# Nanobody mutants against an Asteraceae X8 domain-containing protein

The nanobody covered a mostly helical surface of an X8 domain-containing protein from Asteraceae, where hydrophobic side chains lay among polar and charged ones. All structures and outcomes here were computed rather than measured, and real binding may differ.

Target sequence: MESRSLSLCFFSFLIVCSIYVEGKEWCVAQTHVSEERLIQFMNDKCLYIDCRPITWGGSCYEPNTVQNHASYAIDLNFRVNGECDPSFATIAVTDPSFRSCVYP

Starting nanobody: QVQLQESGGGLVQPGGSLRLSCAASGFTSGKYVASWVRQAPGEGREWVSSIMIAIDLPFYAKSVKGRFTIARDNVKNTLYLLMDSLKSDDTAVYYCAKLSSGPSDDYDSWGQGTQVTVSS

The predicted pose of the binder on its target:
């Protein structure tokens, strides 16, 4: 009696818990993509998404590198538009935020 | 169409400074990327610096960061590259270029180039 009820409850609870605990994903820049490609991405998107965090004085400005700035903009575009292009970006399952820079 | 013309190159000693200018005309949008690209003798083209005009965001290659400054005069529509602490490795023809629109790393407009020679 007890083990049968526990088994069903446990199996049902595990299925529900699995579905309930799905993790958040981010989209980040790949390494070894040309600076020009990443700059072009930012230029295409930054009039439509809020790129102020990667400009001078923004919370995501440092380190001042193409990789750092593009990675933030890629994630913001992923959050706003649902796009993560595998030719220059990749899905991350660990929060890529650092110091004052919070990835949405 | 977009027309770019560089000037300001020359011969300079190591540790010296130069300012390159790029007169620009024919832009139809304020949202473009202006770039400096250089080519040393016998080598391929090397990206040096870019600026995203719309948000005033400059970028630099690791080899020039801290020594070179890209700037733009919106009134004169002129792009500058201020080069300090010049080294022999900086010897090259320097081009002003506009990065292509869309998902590409091509340039769709180039200047004629200006020679920079760093020699003692």
């Amino acid at each position: 009696m007890e083990s049968r009820s526990l088994s069903l409850c446990f199996f049902s609870f595990l299925i529900v818990c699995s579905i309930y605990v799905e993790g958040k994903e981010w989209c980040v820049a790949q390494t070894h993509v040309s600076e020009e490609r990443l700059i072009q991405f930012m230029n295409d998107k930054c009039l439509y998404i809020d790129c102020r965090p990667i400009t001078w004085g923004g919370s995501c400005y440092e380190p001042n590198t193409v990789q750092n700035h593009a990675s933030y903009a890629i994630d913001l575009n992923f959050r706003v538009n649902g796009e993560c292009d595998p030719s220059f970006a990749t899905i991350a399952v660990t929060d890529p935020s650092f110091r004052s820079c919070v990835y949405p | 169409q977009v027309q770019l013309q560089e000037s300001g190159g020359g011969l300079v000693q190591p540790g010296g400074s130069l300012r390159l200018s790029c007169a620009a005309s024919g832009f139809t949008s304020g949202k473009y990327v202006a770039s400096w690209v250089r080519q040393a003798p016998g080598e391929g083209r090397e990206w040096v610096s870019s600026i995203m005009i719309a948000i005033d965001l400059p970028f630099y290659a690791k080899s020039v960061k801290g020594r070179f400054t890209i700037a733009r005069d919106n009134v004169k529509n002129t792009l500058y590259l201020l080069m300090d602490s010049l080294k022999s490795d900086d010897t090259a023809v320097y081009y002003c270029a506009k990065l292509s629109s869309g998902p590409s790393d091509d340039y769709d407009s180039w200047g004629q180039g200006t020679q920079v020679t760093v020699s003692s």

At the start, binder Val33, Trp47, Phe59 and Leu99 surrounded target Ile39, while CDR3 hydrogen-bonded to target Ser34, Glu36 and Gln40. Residues are numbered sequentially along each chain, not by an antibody scheme. Each mutant was built on, and compared with, the incumbent, the best nanobody so far.

## A54R and S100K

Predicted binding improved with A54R in CDR2 and S100K in CDR3, and this mutant became the incumbent. Where Ala54 had grazed target Leu47, arginine rested against it and hydrogen-bonded to the backbone of target Cys46. Position 100 lost its backbone hydrogen bond to target Gln40, although the bond appeared in later models of this design.

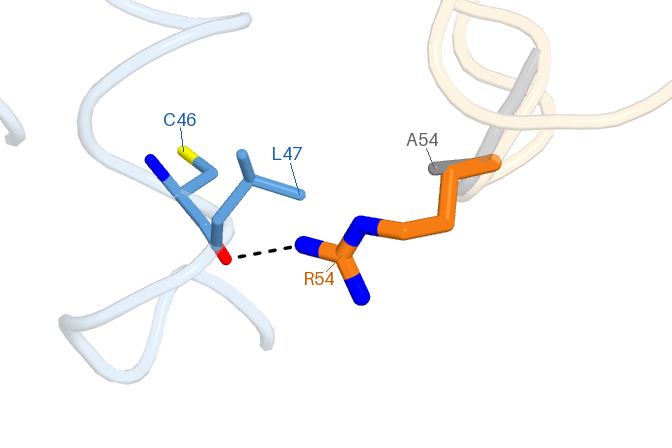
A54R beside target Cys46 and Leu47, with the old side chain gray, the new one orange and target residues blue. Only one of the repeated predictions is pictured each time, with dashes for its possible hydrogen bonds; some don't hold up in repeat predictions, and the text doesn't count them.

## A34L, R54S and P103I

The mutant carrying A34L, R54S and P103I scored below the incumbent. Serine gave up the hydrogen bond to target Cys46, a loss that may have outweighed the new packing of CDR3 Ile103 against target Phe41 and Phe88. Binder position 34 had no lasting contact in either form.

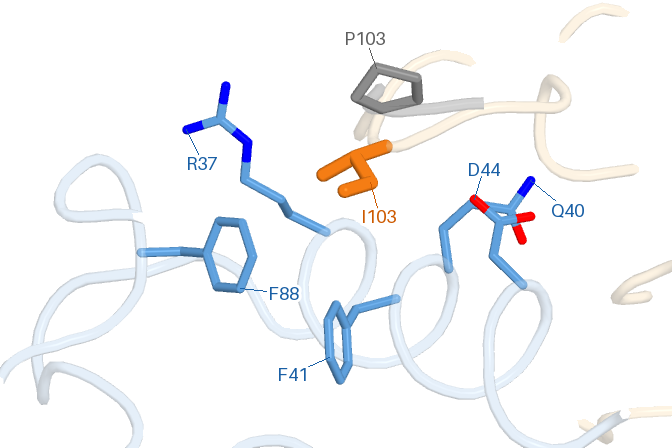
P103I with target Arg37, Gln40, Phe41, Asp44 and Phe88.

## F59W

F59W in CDR2 increased predicted affinity and was carried forward. Tryptophan kept phenylalanine's contacts with target Ile39, Met42, Thr65, Val66 and His69, and added a hydrogen bond to His69. The indole probably suited this largely hydrophobic patch because it combines a broad aromatic face with an NH donor.

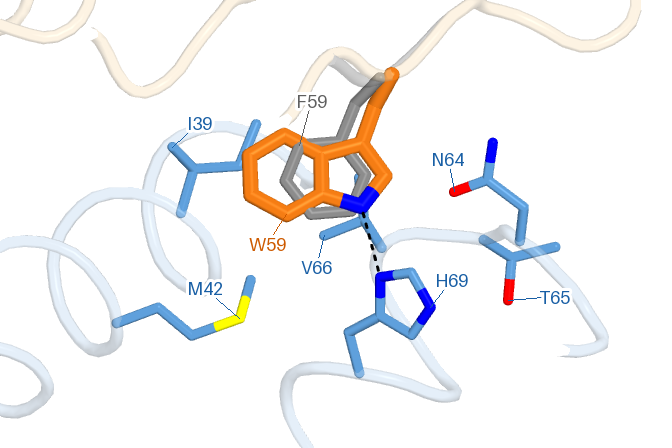
F59W among target Ile39, Met42, Thr65, Val66 and His69.

## V33I, I55L and Y107F

Together, V33I, I55L and Y107F sharply reduced predicted binding. In CDR1, Ile33 met target Ile39 and Asn43 as valine had, while CDR2 Leu55 gained packing against target Cys46 and Thr55. However, CDR3 Phe107 lacked the hydroxyl to bond with target Glu36, and binder Trp47 and Leu99 also lost that glutamate, a plausible source of the drop.

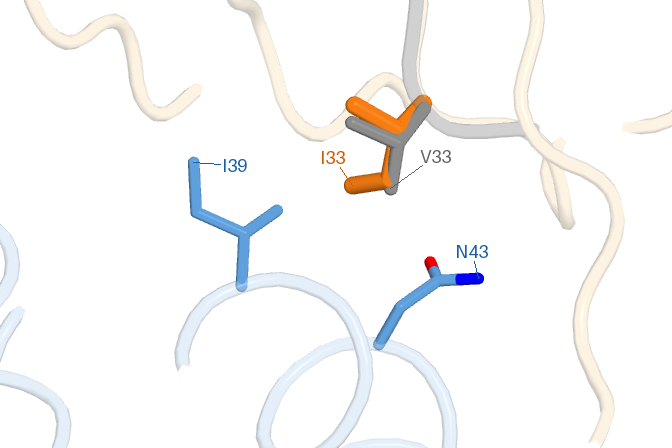
V33I next to target Ile39 and Asn43.

## M52I and W59F

With M52I and W59F in CDR2, the nanobody was less likely to bind, by the model. Ile52 kept methionine's contacts with target Met42 and Asn43 and added Ile39, which binder Leu99 released. Phe59 occupied the same patch as tryptophan but could not hydrogen-bond to target His69, which may account for the decline.

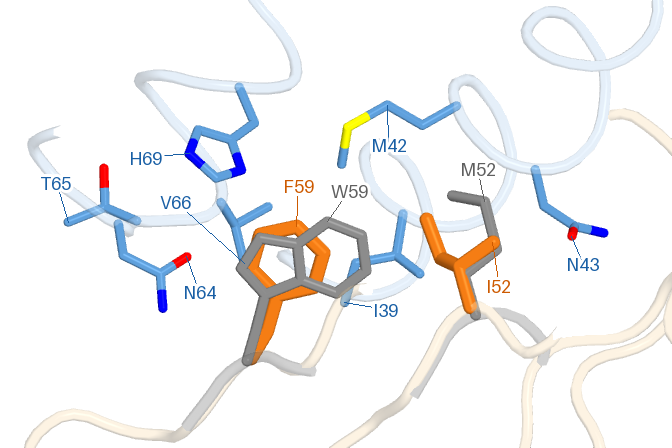
W59F and M52I with target Ile39, Met42, Asn43 and His69.

## K100Q and G102Y

Predicted affinity decreased steeply with K100Q and G102Y in CDR3. The nanobody docked differently, and Gln100 no longer held target Gln40. Glycine 102 had only brushed the target, but tyrosine lay against target Ile39, Met42, Val66 and His69, hydrogen-bonding to His69 and Asn43. The new ring may have competed for the site of binder Trp59.

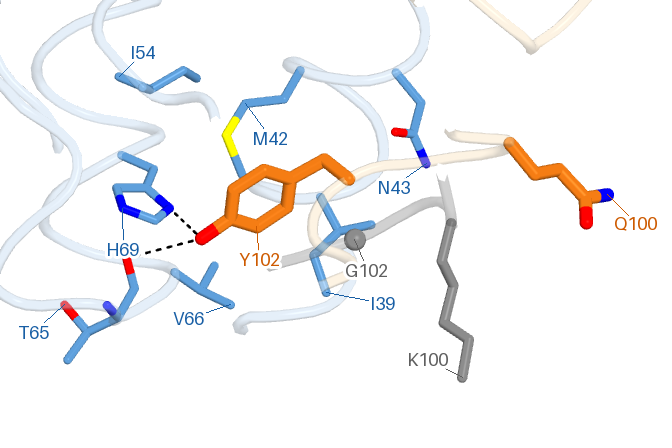
G102Y and K100Q with target Ile39, Met42, Asn43 and His69, the old binder laid onto the new pose.

## M52F, G102Q and D105H

The combination of M52F, G102Q and D105H scored far below the incumbent. The model could not place it reliably, so its contacts were unknown. Previously, Met52 had touched target Met42 and Asn43, while Asp105 had bonded to target Ser34 beside Arg37. A rigid ring at 52, added bulk at 102 or lost charge at 105 could each have contributed.

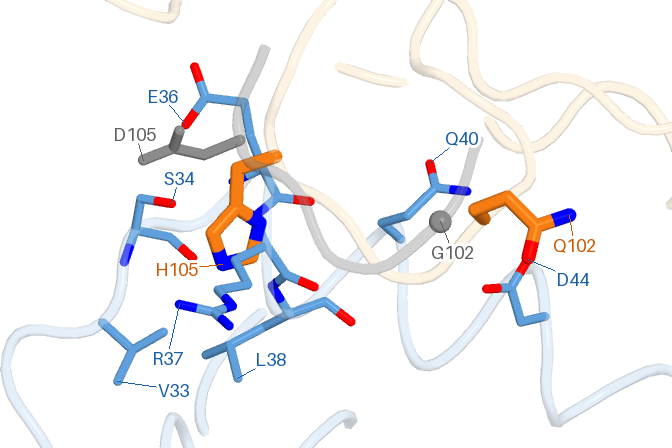
D105H and G102Q laid onto the earlier design's pose, near target Ser34, Glu36, Arg37, Gln40 and Asp44.

## L57R and D105Y

L57R in CDR2 and D105Y in CDR3 made binding much less likely, by the model. No dependable arrangement of the complex emerged. Arginine put a charge where leucine had lain against target Ile54, and tyrosine replaced the small acid beside target Arg37; either might have disrupted the fit.

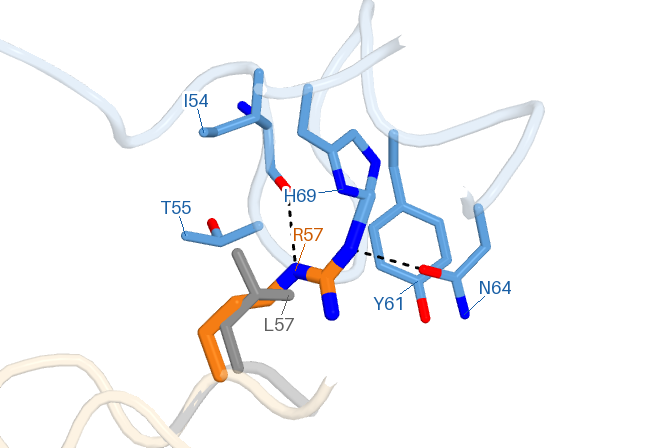
L57R with target Ile54, Thr55, Tyr61, Asn64 and His69.

## S50Y and R54L

Predicted binding was reduced by S50Y and R54L in CDR2. Ser50 had scarcely reached target Ile39, whereas tyrosine packed there and hydrogen-bonded to target Glu36. Binder Trp47, perhaps crowded out, lost target Glu36, Ile39 and Val66. Leu54 touched target Cys46 and Leu47 but offered no side-chain hydrogen bond.

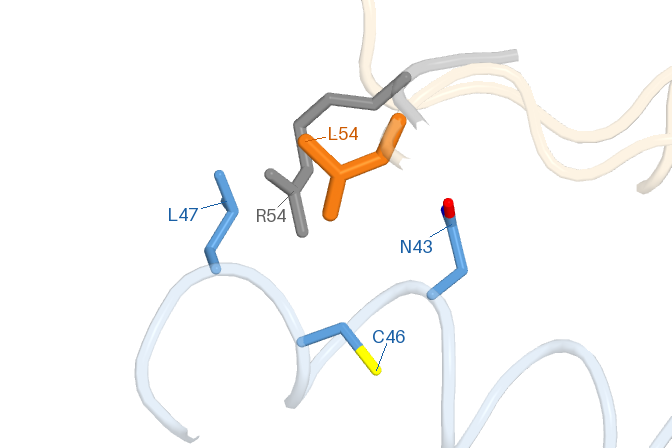
R54L beside target Asn43, Cys46 and Leu47.

## G30N and M52I

G30N and M52I left predicted binding essentially unchanged, and the incumbent stayed. Position 30 in CDR1 remained without a stable contact, and Ile52 again added target Ile39 to Met42 and Asn43. This apparent tolerance suggested that W59F had been the costlier half of the earlier pairing with M52I.

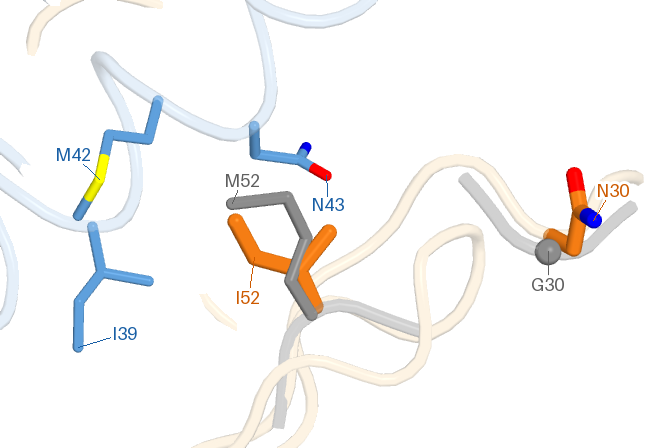
M52I and G30N with target Ile39, Met42 and Asn43.

## R54L and L99R

A large decrease in predicted affinity followed R54L and L99R. The mutant's position on the target was uncertain. Because Leu54 had allowed docking before, suspicion fell on CDR3 Arg99, a long, charged replacement for a leucine that had nestled against target Glu36 and Ile39.

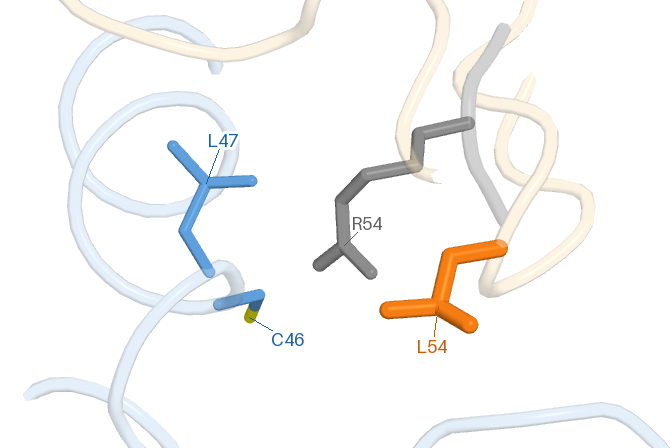
R54L with target Cys46 and Leu47.

## L99N and S104T

The CDR3 pair L99N and S104T scored far below the incumbent. It yielded no trustworthy pose. Ser104 had only skimmed target Glu36, Arg37 and Gln40, so losing the hydrophobic Leu99 seemed the likelier cause, although neither mutation was tested alone.

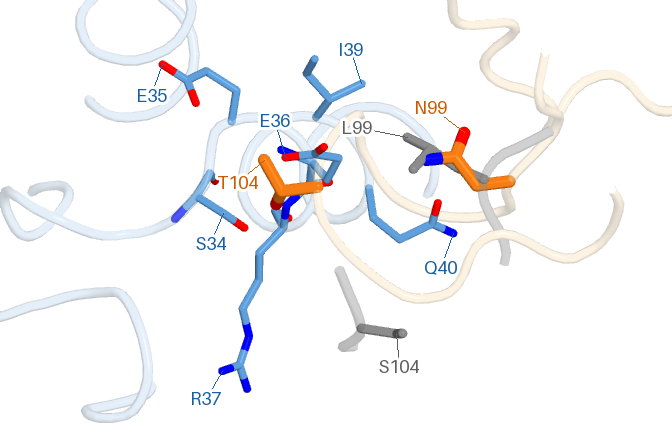
L99N and S104T laid onto the earlier design's pose, near target Glu36, Arg37, Ile39 and Gln40.

## S101N and D105T

S101N and D105T in CDR3 reduced predicted binding. Asn101, like serine, made only glancing contact. Thr105 stayed against target Arg37 but lost Glu36 and the hydrogen bond to Ser34. Aspartate may have fitted better because its carboxylate can accept that bond while complementing the nearby arginine.

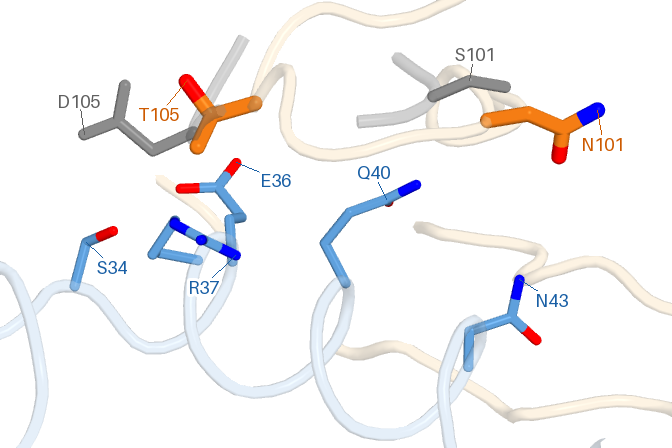
D105T and S101N with target Ser34, Glu36, Arg37, Gln40 and Asn43.

## W59F and D106E

By the model, the mutant with W59F and D106E was far less likely to bind. Phe59 again lacked the hydrogen bond to target His69, and binder Leu99 again lost target Ile39. Neither acid at CDR3 position 106 consistently touched the target, so the contacts did not explain the size of the drop.

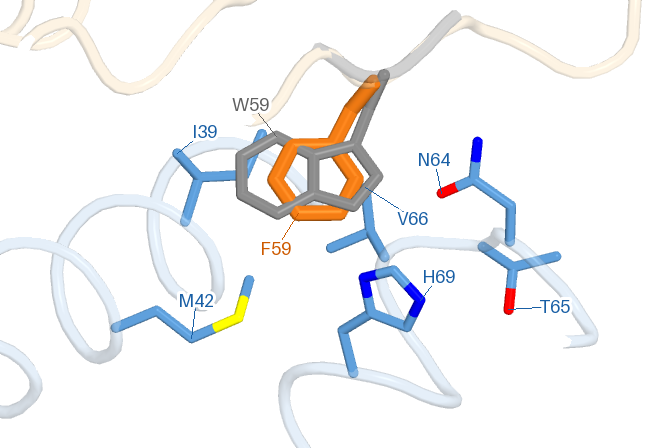
W59F among target Ile39, Met42, Thr65, Val66 and His69.

## R54N

On its own, R54N decreased predicted affinity. Asparagine only grazed target Asn43 and Leu47, forfeiting the bond to Cys46. New contacts from binder Ile55 and Leu57 to target Thr55 and Tyr61 did not compensate. Reach probably mattered, since asparagine can donate hydrogen bonds but is much shorter than arginine.

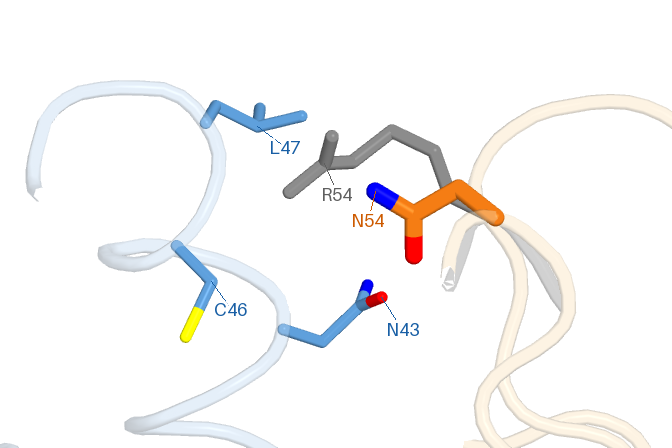
R54N near target Asn43, Cys46 and Leu47.

## V33D, S50G and R54H

Predicted binding was greatly reduced with V33D, S50G and R54H. Asp33 lost most of valine's packing against target Ile39 and Asn43, and its charge probably suited the isoleucine poorly. Gly50 lost a faint contact, and His54 retained target Leu47 without bonding to Cys46. Binder Asp105 also lost its bond to target Ser34.

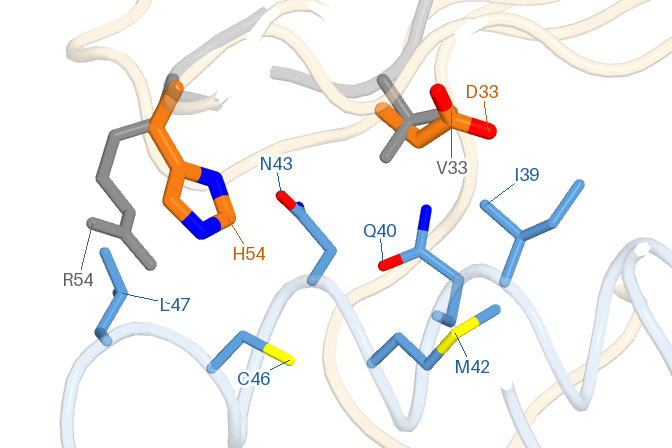
R54H and V33D with target Ile39, Gln40, Asn43, Cys46 and Leu47.

## Y32H, A34L and P58T

The mutant with Y32H, A34L and P58T scored above the incumbent and replaced it. In CDR1, His32 lost tyrosine's slight contact with target Asn43, and Leu34 made no steady contact. In CDR2, Thr58 formed a backbone hydrogen bond to target Asn64, possibly because replacing proline frees a backbone NH. Binder Ile55 and Leu57 gained target Thr55 and Tyr61, while Trp59 lost its packing against target His69 but kept the hydrogen bond. No single mutation could be credited.

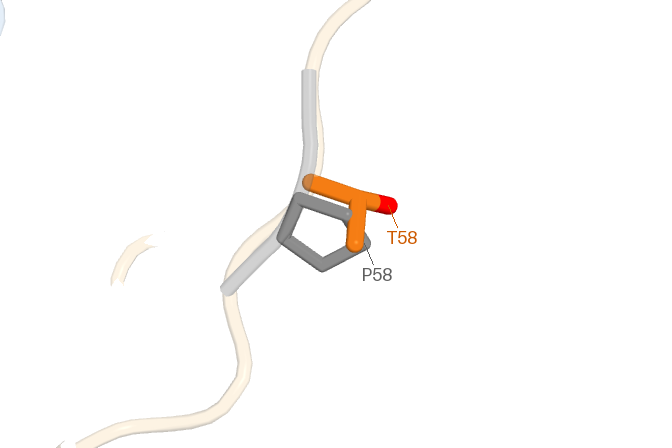
P58T in close-up, with no target residue near enough to be drawn.

## The resulting design

The best nanobody carried Y32H, A34L, A54R, P58T, F59W and S100K. It scored far above the start, and its interface was predicted with confidence.

Final sequence: QVQLQESGGGLVQPGGSLRLSCAASGFTSGKHVLSWVRQAPGEGREWVSSIMIRIDLTWYAKSVKGRFTIARDNVKNTLYLLMDSLKSDDTAVYYCAKLKSGPSDDYDSWGQGTQVTVSS

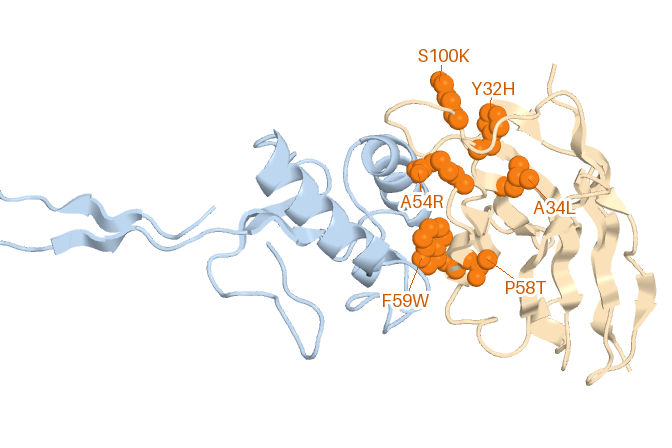
The whole final complex, with the target pale blue, the binder pale orange and side chains that differ from the start as orange spheres.

## What the target wanted from a binder

The predictions favored hydrophobic side chains around target Ile39, supplied by binder Val33, Trp47, Trp59 and Leu99, with methionine or isoleucine nearby at 52. Single mutations gave the clearest support to Trp59, an aromatic donor for target His69, and Arg54, a long donor for the backbone of target Cys46. Evidence from combined mutations also favored Asp105 by target Ser34 and Arg37, Tyr107 at target Glu36, Leu57 against target Ile54, and Thr58 with its backbone bond to target Asn64.

The predictions disfavored mutants with polar or charged residues at binder positions 33, 57 or 99, bulky residues at 50 or 102, or replacements for Asp105. Extra contacts elsewhere did not rescue mutants that gave up the side-chain hydrogen bonds at 54, 59, 105 or 107.